Mutating a nanobody against an archaeal hydrolase

The target is L-2-amino-thiazoline-4-carboxylic acid hydrolase from a Candidatus Bathyarchaeota archaeon: MLALLGRIVGKAVAEAVIEEYNIEKNDLEGLKTALENILPKVMQFEAALEEGKLKTRSNCPVYKKYKEWCDKGCIPMIESFARSFNPKIKVKRISREPDKCEFEFSVDT

The starting binder is a 115-residue nanobody (VHH): EVQLVESGGGLVQTGDSLRLSCAASGSTKSFFYMAWFRQAPGKQRELVARVNNNGDTYYADFAKVRFTISRDTAKQTVYLQMSSLRPEDTAVYYCAVTRNFKDYWGQGTQVTVSS

The site spans target strands around Glu46 and Arg57 and loops carrying Gln44, Pro98 and Asp99. At the start, binder Phe32 in CDR1 and Phe101 in CDR3 rest against the strands, while CDR2 meets the loops with mostly polar side chains. Numbering is sequential along each chain and follows no antibody scheme.

All structures and outcomes here are computed, not measured. Each variant is compared with the parent sequence, the best design up to that point.

1. Against the target, the F31I+F32H variant is predicted to perform far worse than the parent sequence. In the parent, both CDR1 residues hydrogen-bond through their backbones to target Gln44, and the Phe32 ring lies against target Gln44, Glu46, Arg57, Ser58 and Lys100. The variant cannot be placed reliably on the target. Histidine may be too polar to replace that ring, although either mutation could be responsible.

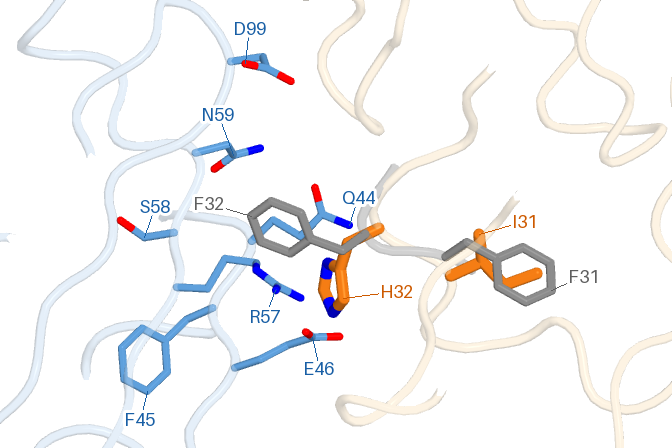
F31I+F32H is laid onto the parent's pose near target Gln44, Glu46 and Arg57, with old side chains gray, new ones orange and target residues blue. Throughout, dashed lines are the polar contacts of just the one model drawn; the text counts only contacts that most of the models share.

2. With N100D, the modelled complex seems about as tightly bound as before, and the parent stays. This CDR3 residue keeps its backbone hydrogen bond to target Glu46, a bond that needs no particular side chain. Aspartate brings a negative charge close to that glutamate, with no evident net cost.

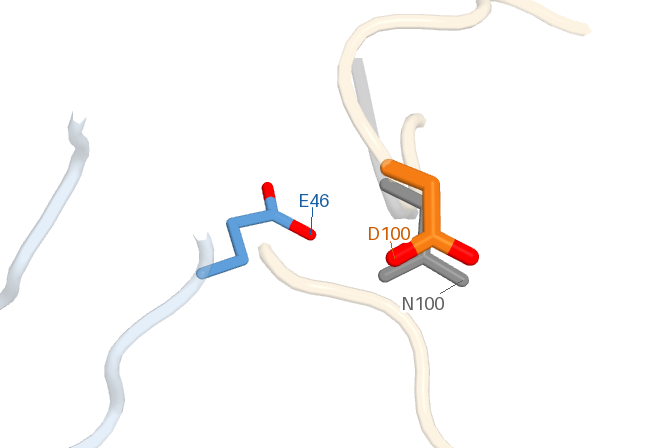
N100D is shown beside target Glu46.

3. The binder bearing N53G+R99L is predicted to outperform the parent sequence. In CDR2, Gly53 gives up asparagine's packing against target Gln44 but keeps the backbone hydrogen bond. In CDR3, Leu99 only grazes target Glu46, as the arginine does. Elsewhere, binder Tyr33 gains a hydrogen bond to target Asp99, and binder Arg50 trades packing against Asp99 for a salt bridge with target Glu97. The loops may be settling differently, though neither mutation can be credited alone. Both are carried forward.

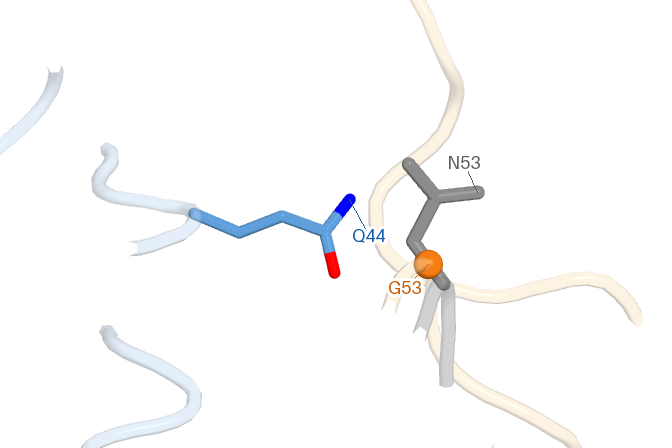
N53G is shown beside target Gln44.

4. The R50Q+L99F variant is predicted to fare far worse against the target than the parent sequence. Binder Arg50 in CDR2 forms salt bridges with target Glu97 and Asp99, which neutral glutamine cannot supply, and no dependable binding pose emerges. The lost charge is a plausible cause, but a bulkier residue at binder position 99, on the fringe of the interface, may also matter.

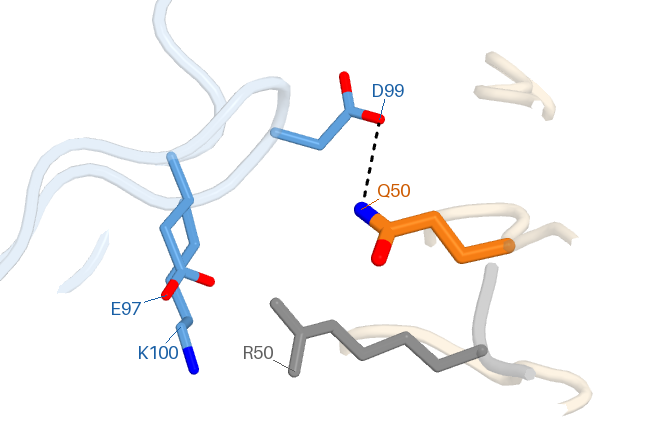
R50Q is shown with target Glu97, Asp99 and Lys100.

5. With F32L, the complex is predicted to be far more loosely bound. The parent's Phe32 nestles among target Gln44, Glu46, Arg57, Ser58, Asn59 and Lys100, whereas the leucine variant finds no convincing position. Hydrophobicity alone therefore seems insufficient. A broad, flat ring probably suits the carbon-rich stretches of these polar side chains better than a branched one.

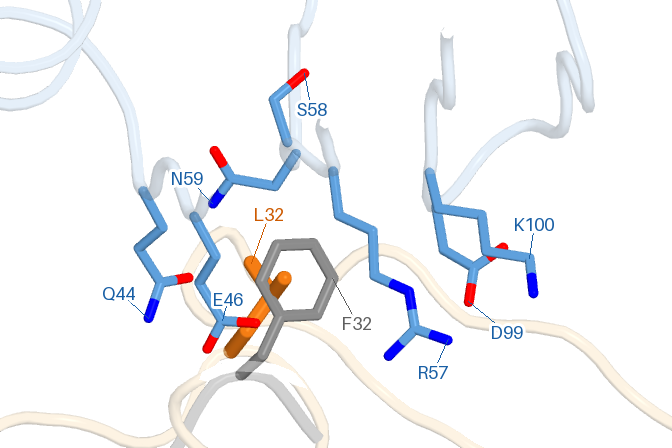
F32L is shown among target Gln44, Glu46, Arg57, Ser58 and Lys100.

6. The binder bearing G53N+T57I is predicted to underperform the parent sequence. The restored Asn53 leans on target Gln44 again, but the backbone hydrogen bond made by glycine is missing. Binder position 57, also in CDR2, makes no lasting target contact as threonine or isoleucine. The cost could come from the missing bond or from an indirect effect of Ile57 on the loop.

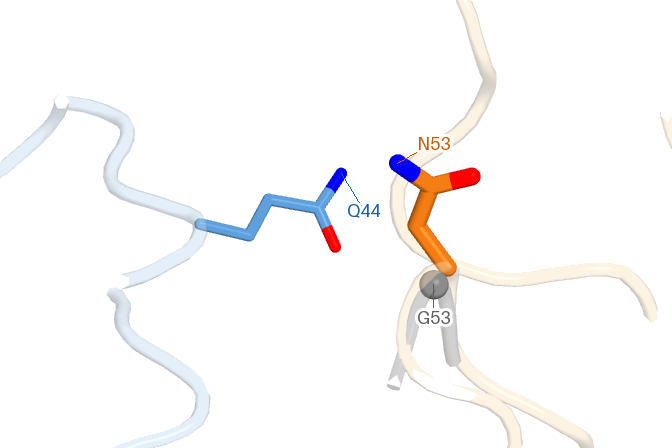
G53N is shown beside target Gln44.

7. Against the target, the F32N variant is predicted to perform far worse than the parent sequence. A small polar amide replaces the CDR1 ring that reaches from target Gln44 and Glu46 to Arg57 and Lys100, and the binder's placement becomes uncertain. As with leucine, the likely problem is lost aromatic surface, for which hydrogen-bonding ability seems no substitute.

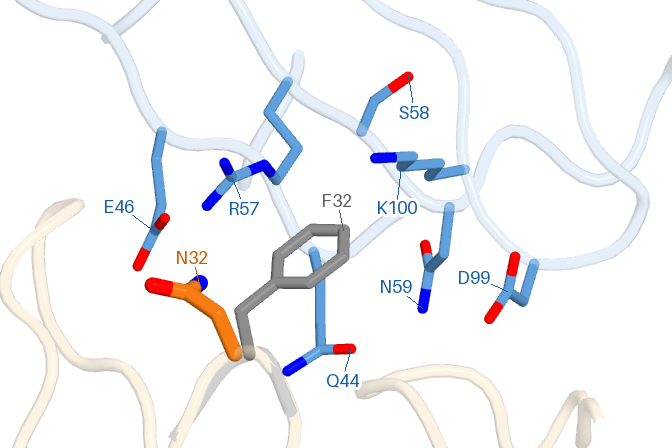
F32N is laid onto the parent's pose among target Gln44, Glu46, Arg57 and Lys100.

8. With N52D, the modelled complex seems far more loosely bound. Binder Asn52 in CDR2 hydrogen-bonds to the backbone of target Asp99, while the variant yields no trustworthy pose. Aspartate has nearly the same shape, so chemistry is the likely cause: it lacks the amide's hydrogen-bond donor and puts a negative charge beside an acidic loop.

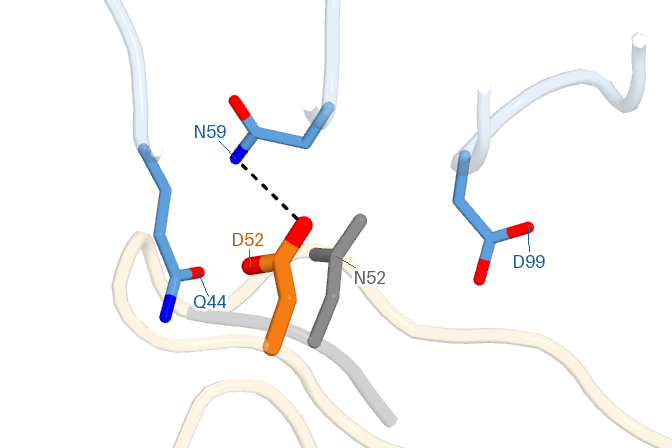
N52D is shown with target Gln44, Asn59 and Asp99.

9. The binder bearing F101E is predicted to fall far short of the parent sequence. Phe101 in CDR3 covers the target strands at Glu46, Ala47, Ala48, Lys55, Thr56 and Arg57. With glutamate, no reliable complex is obtained. Despite the nearby positive charges, this patch probably favors a nonpolar cover over a carboxylate that must shed water next to Glu46.

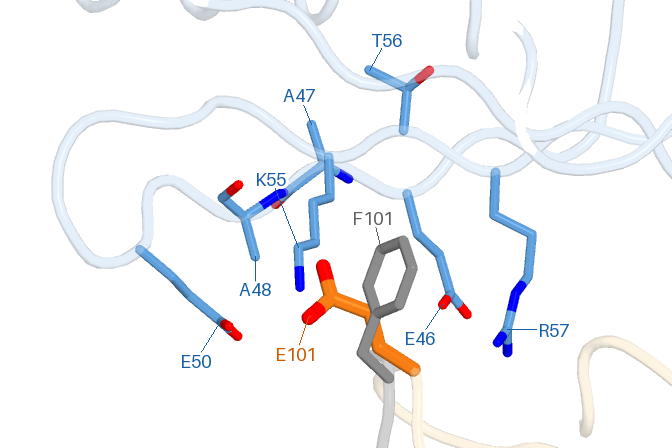
F101E is shown with target Glu46, Ala48, Lys55 and Arg57.

10. Against the target, the T98S variant is predicted to perform better than the parent sequence. Thr98 in CDR3 only brushes target Glu46 and Arg57, but serine hydrogen-bonds to Arg57. Removing the methyl group may free the hydroxyl to turn toward it. Binder Arg50 and Asn52 also gain packing against target Asp99, and Arg50 against target Lys100, while binder Tyr33 loses its hold on Asp99 and binder Phe32 leaves target Asn59. Ser98 joins the parent sequence.

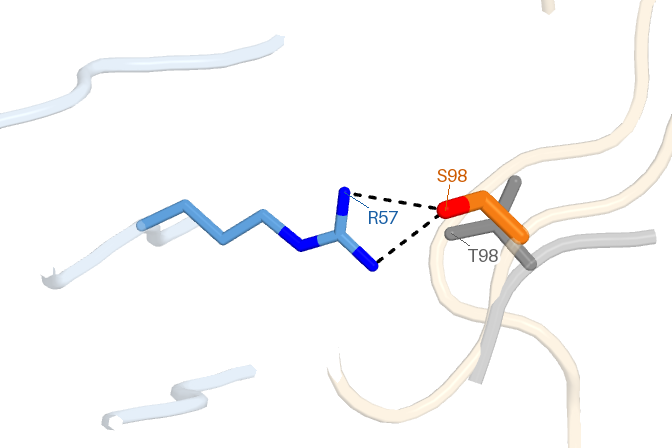
T98S is shown beside target Arg57.

11. With F31P+D56L, the complex is predicted to be more loosely bound. Pro31 in CDR1 loses the backbone hydrogen bond to target Gln44, perhaps because proline constrains the main chain. Leu56 in CDR2 still touches target Asp99 but cannot keep the salt bridge with target Lys64. Binder Arg50 and Asn52 also lose their packing against Asp99. The cost cannot be assigned to either mutation alone.

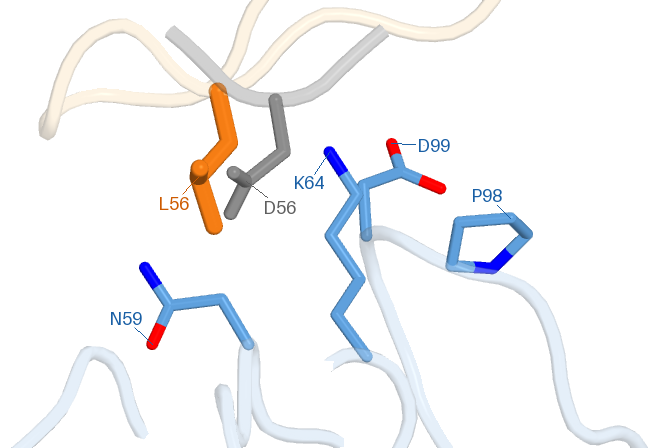
D56L is shown with target Asn59, Lys64, Pro98 and Asp99.

12. The binder bearing F101L is predicted to underperform the parent sequence. Leucine keeps the backbone hydrogen bond to target Glu46 and most of the strand packing, but no longer reaches target Thr56. Elsewhere, binder Phe32 gains a backbone bond to target Gln44, and binder Tyr58 loses contact with target Glu97. The setback is milder than with glutamate, suggesting that nonpolar character does part of the job and the ring's breadth completes it.

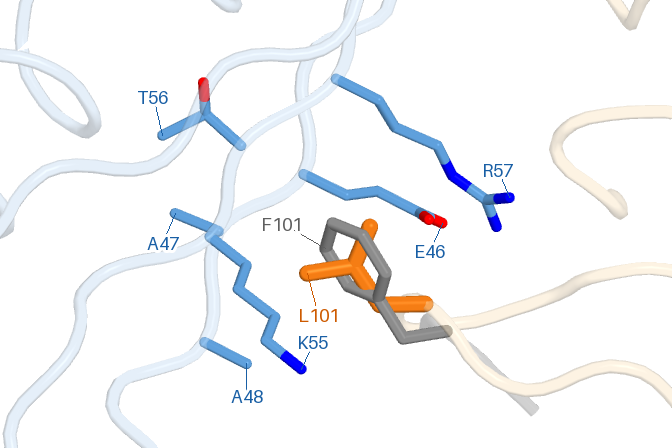
F101L is shown with target Glu46, Ala48, Lys55, Thr56 and Arg57.

13. The N52Y variant is predicted to fare better against the target than the parent sequence. Tyrosine preserves asparagine's packing against target Asp99 and the hydrogen bond to its backbone. It adds a bond to the Asp99 side chain and lays its ring against target Gln44 and Asn59. Binder Asn54 gains a backbone bond to Gln44, binder Phe32 shifts from target Lys100 to Phe45, and binder Tyr33 takes up Lys100. A larger, uncharged donor seems to suit this spot, even though binder Asp56 loses its salt bridge with target Lys64. Tyr52 is carried forward.

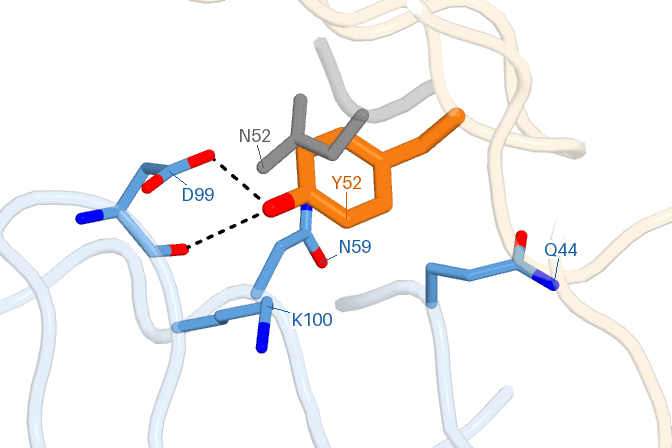
N52Y is shown with target Gln44, Asn59, Asp99 and Lys100.

14. With Y52F+S98D, the modelled complex seems more loosely bound. Binder Phe52 retains the ring contacts and reaches target Lys100, but without a hydroxyl it loses the hydrogen bonds to target Asp99. Binder Asp98 replaces the hydrogen bond to target Arg57 with a salt bridge, while binder Asn100 loses its backbone bond to target Glu46. The lost bonds may outweigh the new charge pair, though the two mutations are not tested separately.

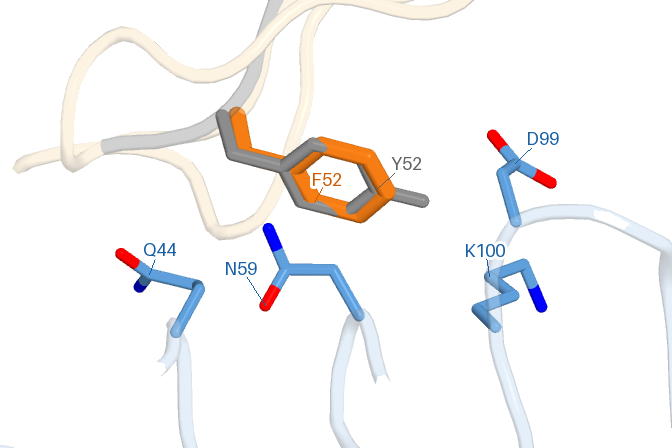
Y52F is shown with target Gln44, Asn59, Asp99 and Lys100.

15. The binder bearing Y58F is predicted to perform much like the parent sequence, which is retained. Either ring at this CDR2 position rests on target Pro98 and Asp99, so the hydroxyl appears dispensable here. Binder Phe101 gains contact with target Glu102 and binder Tyr52 loses its bond to the Asp99 backbone, with no clear net effect.

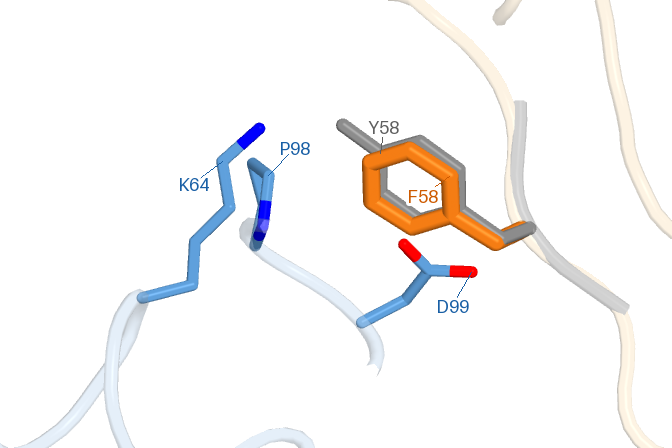
Y58F is shown with target Lys64, Pro98 and Asp99.

16. Against the target, the R50E+D56R variant is predicted to perform far worse than the parent sequence. Binder Glu50 makes no stable contact, forfeiting the salt bridges with target Glu97 and Asp99. Binder Arg56 pairs with Asp99 in place of a hydrogen bond to target Asn59. CDR1 gains backbone bonds to target Gln44 but loses target Phe45, and binder Tyr52 comes away from Gln44 and Asn59. A positive charge elsewhere in CDR2 apparently cannot make up for reversing the one at position 50.

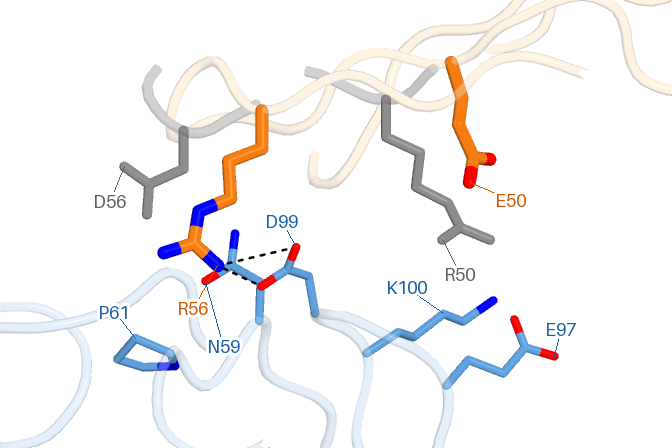
R50E+D56R is shown with target Asn59, Glu97, Asp99 and Lys100.

17. With G53F, the complex is predicted to be more loosely bound. Like glycine, the new ring hardly meets target Gln44. Meanwhile binder Arg50 loses its packing against target Lys100, and binder Asn100 its backbone bond to target Glu46. Added bulk or reduced flexibility in CDR2 may shift the binder without offering a useful contact in return.

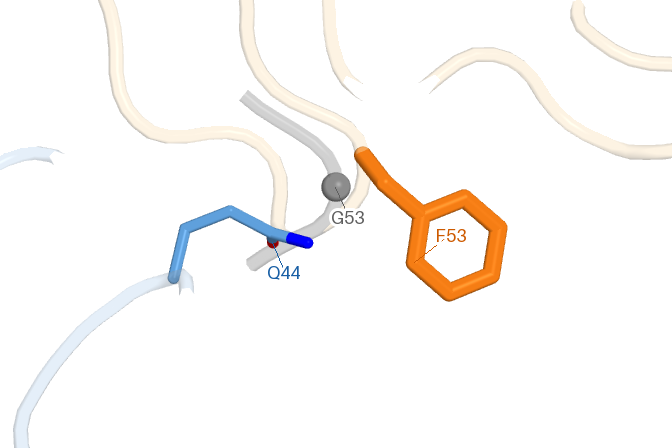
G53F is shown beside target Gln44.

18. The binder bearing Y33P is predicted to underperform the parent sequence by a wide margin. Tyr33 in CDR1 lies against target Lys100, and the variant has no well-defined placement. Proline removes the ring and a backbone hydrogen-bond donor, and it may also distort the chain next to binder Phe32.

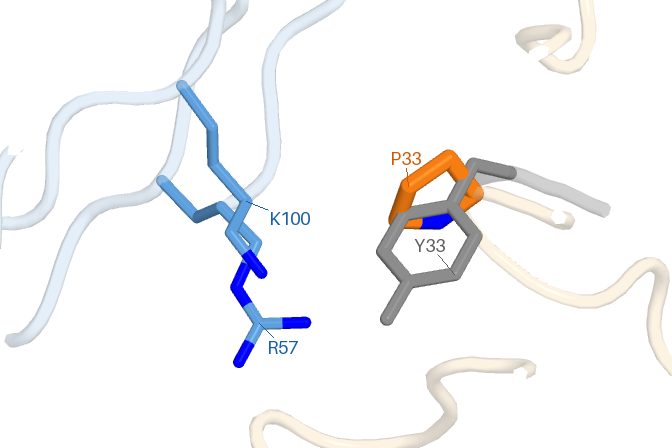
Y33P is shown with target Arg57 and Lys100.

The best design overall carries N52Y+N53G+T98S+R99L, has a confidently modelled interface and is predicted to perform far better than the starting nanobody: EVQLVESGGGLVQTGDSLRLSCAASGSTKSFFYMAWFRQAPGKQRELVARVYGNGDTYYADFAKVRFTISRDTAKQTVYLQMSSLRPEDTAVYYCAVSLNFKDYWGQGTQVTVSS

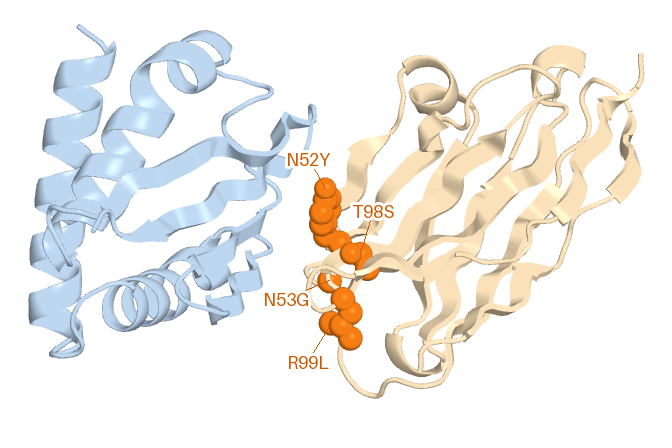
The final complex is shown with the target pale blue, the binder pale orange and the side chains that differ from the start as orange spheres.

Against this target, the predictions favor phenylalanine at binder positions 32 and 101, covering the strands around target Glu46 and Arg57. Facing the acidic target residues Glu97 and Asp99, they favor a positive Arg50 and a Tyr52 that combines packing with hydrogen bonding. Binder Tyr33 lies on target Lys100, and either tyrosine or phenylalanine at binder position 58 covers target Pro98. Small residues have a place too: serine at binder position 98 bonds to target Arg57, and glycine appears preferable at binder position 53. Leu99 arrives together with that glycine, so its own value is unknown.

The predictions disfavor non-aromatic replacements at binder positions 32 and 101, acidic residues at 52, 101 and probably 50, bulk at 53, and proline at 33. Overall, they favor keeping the aromatic contacts and Arg50 while adding uncharged hydrogen-bonding groups that reach the target's charged side chains.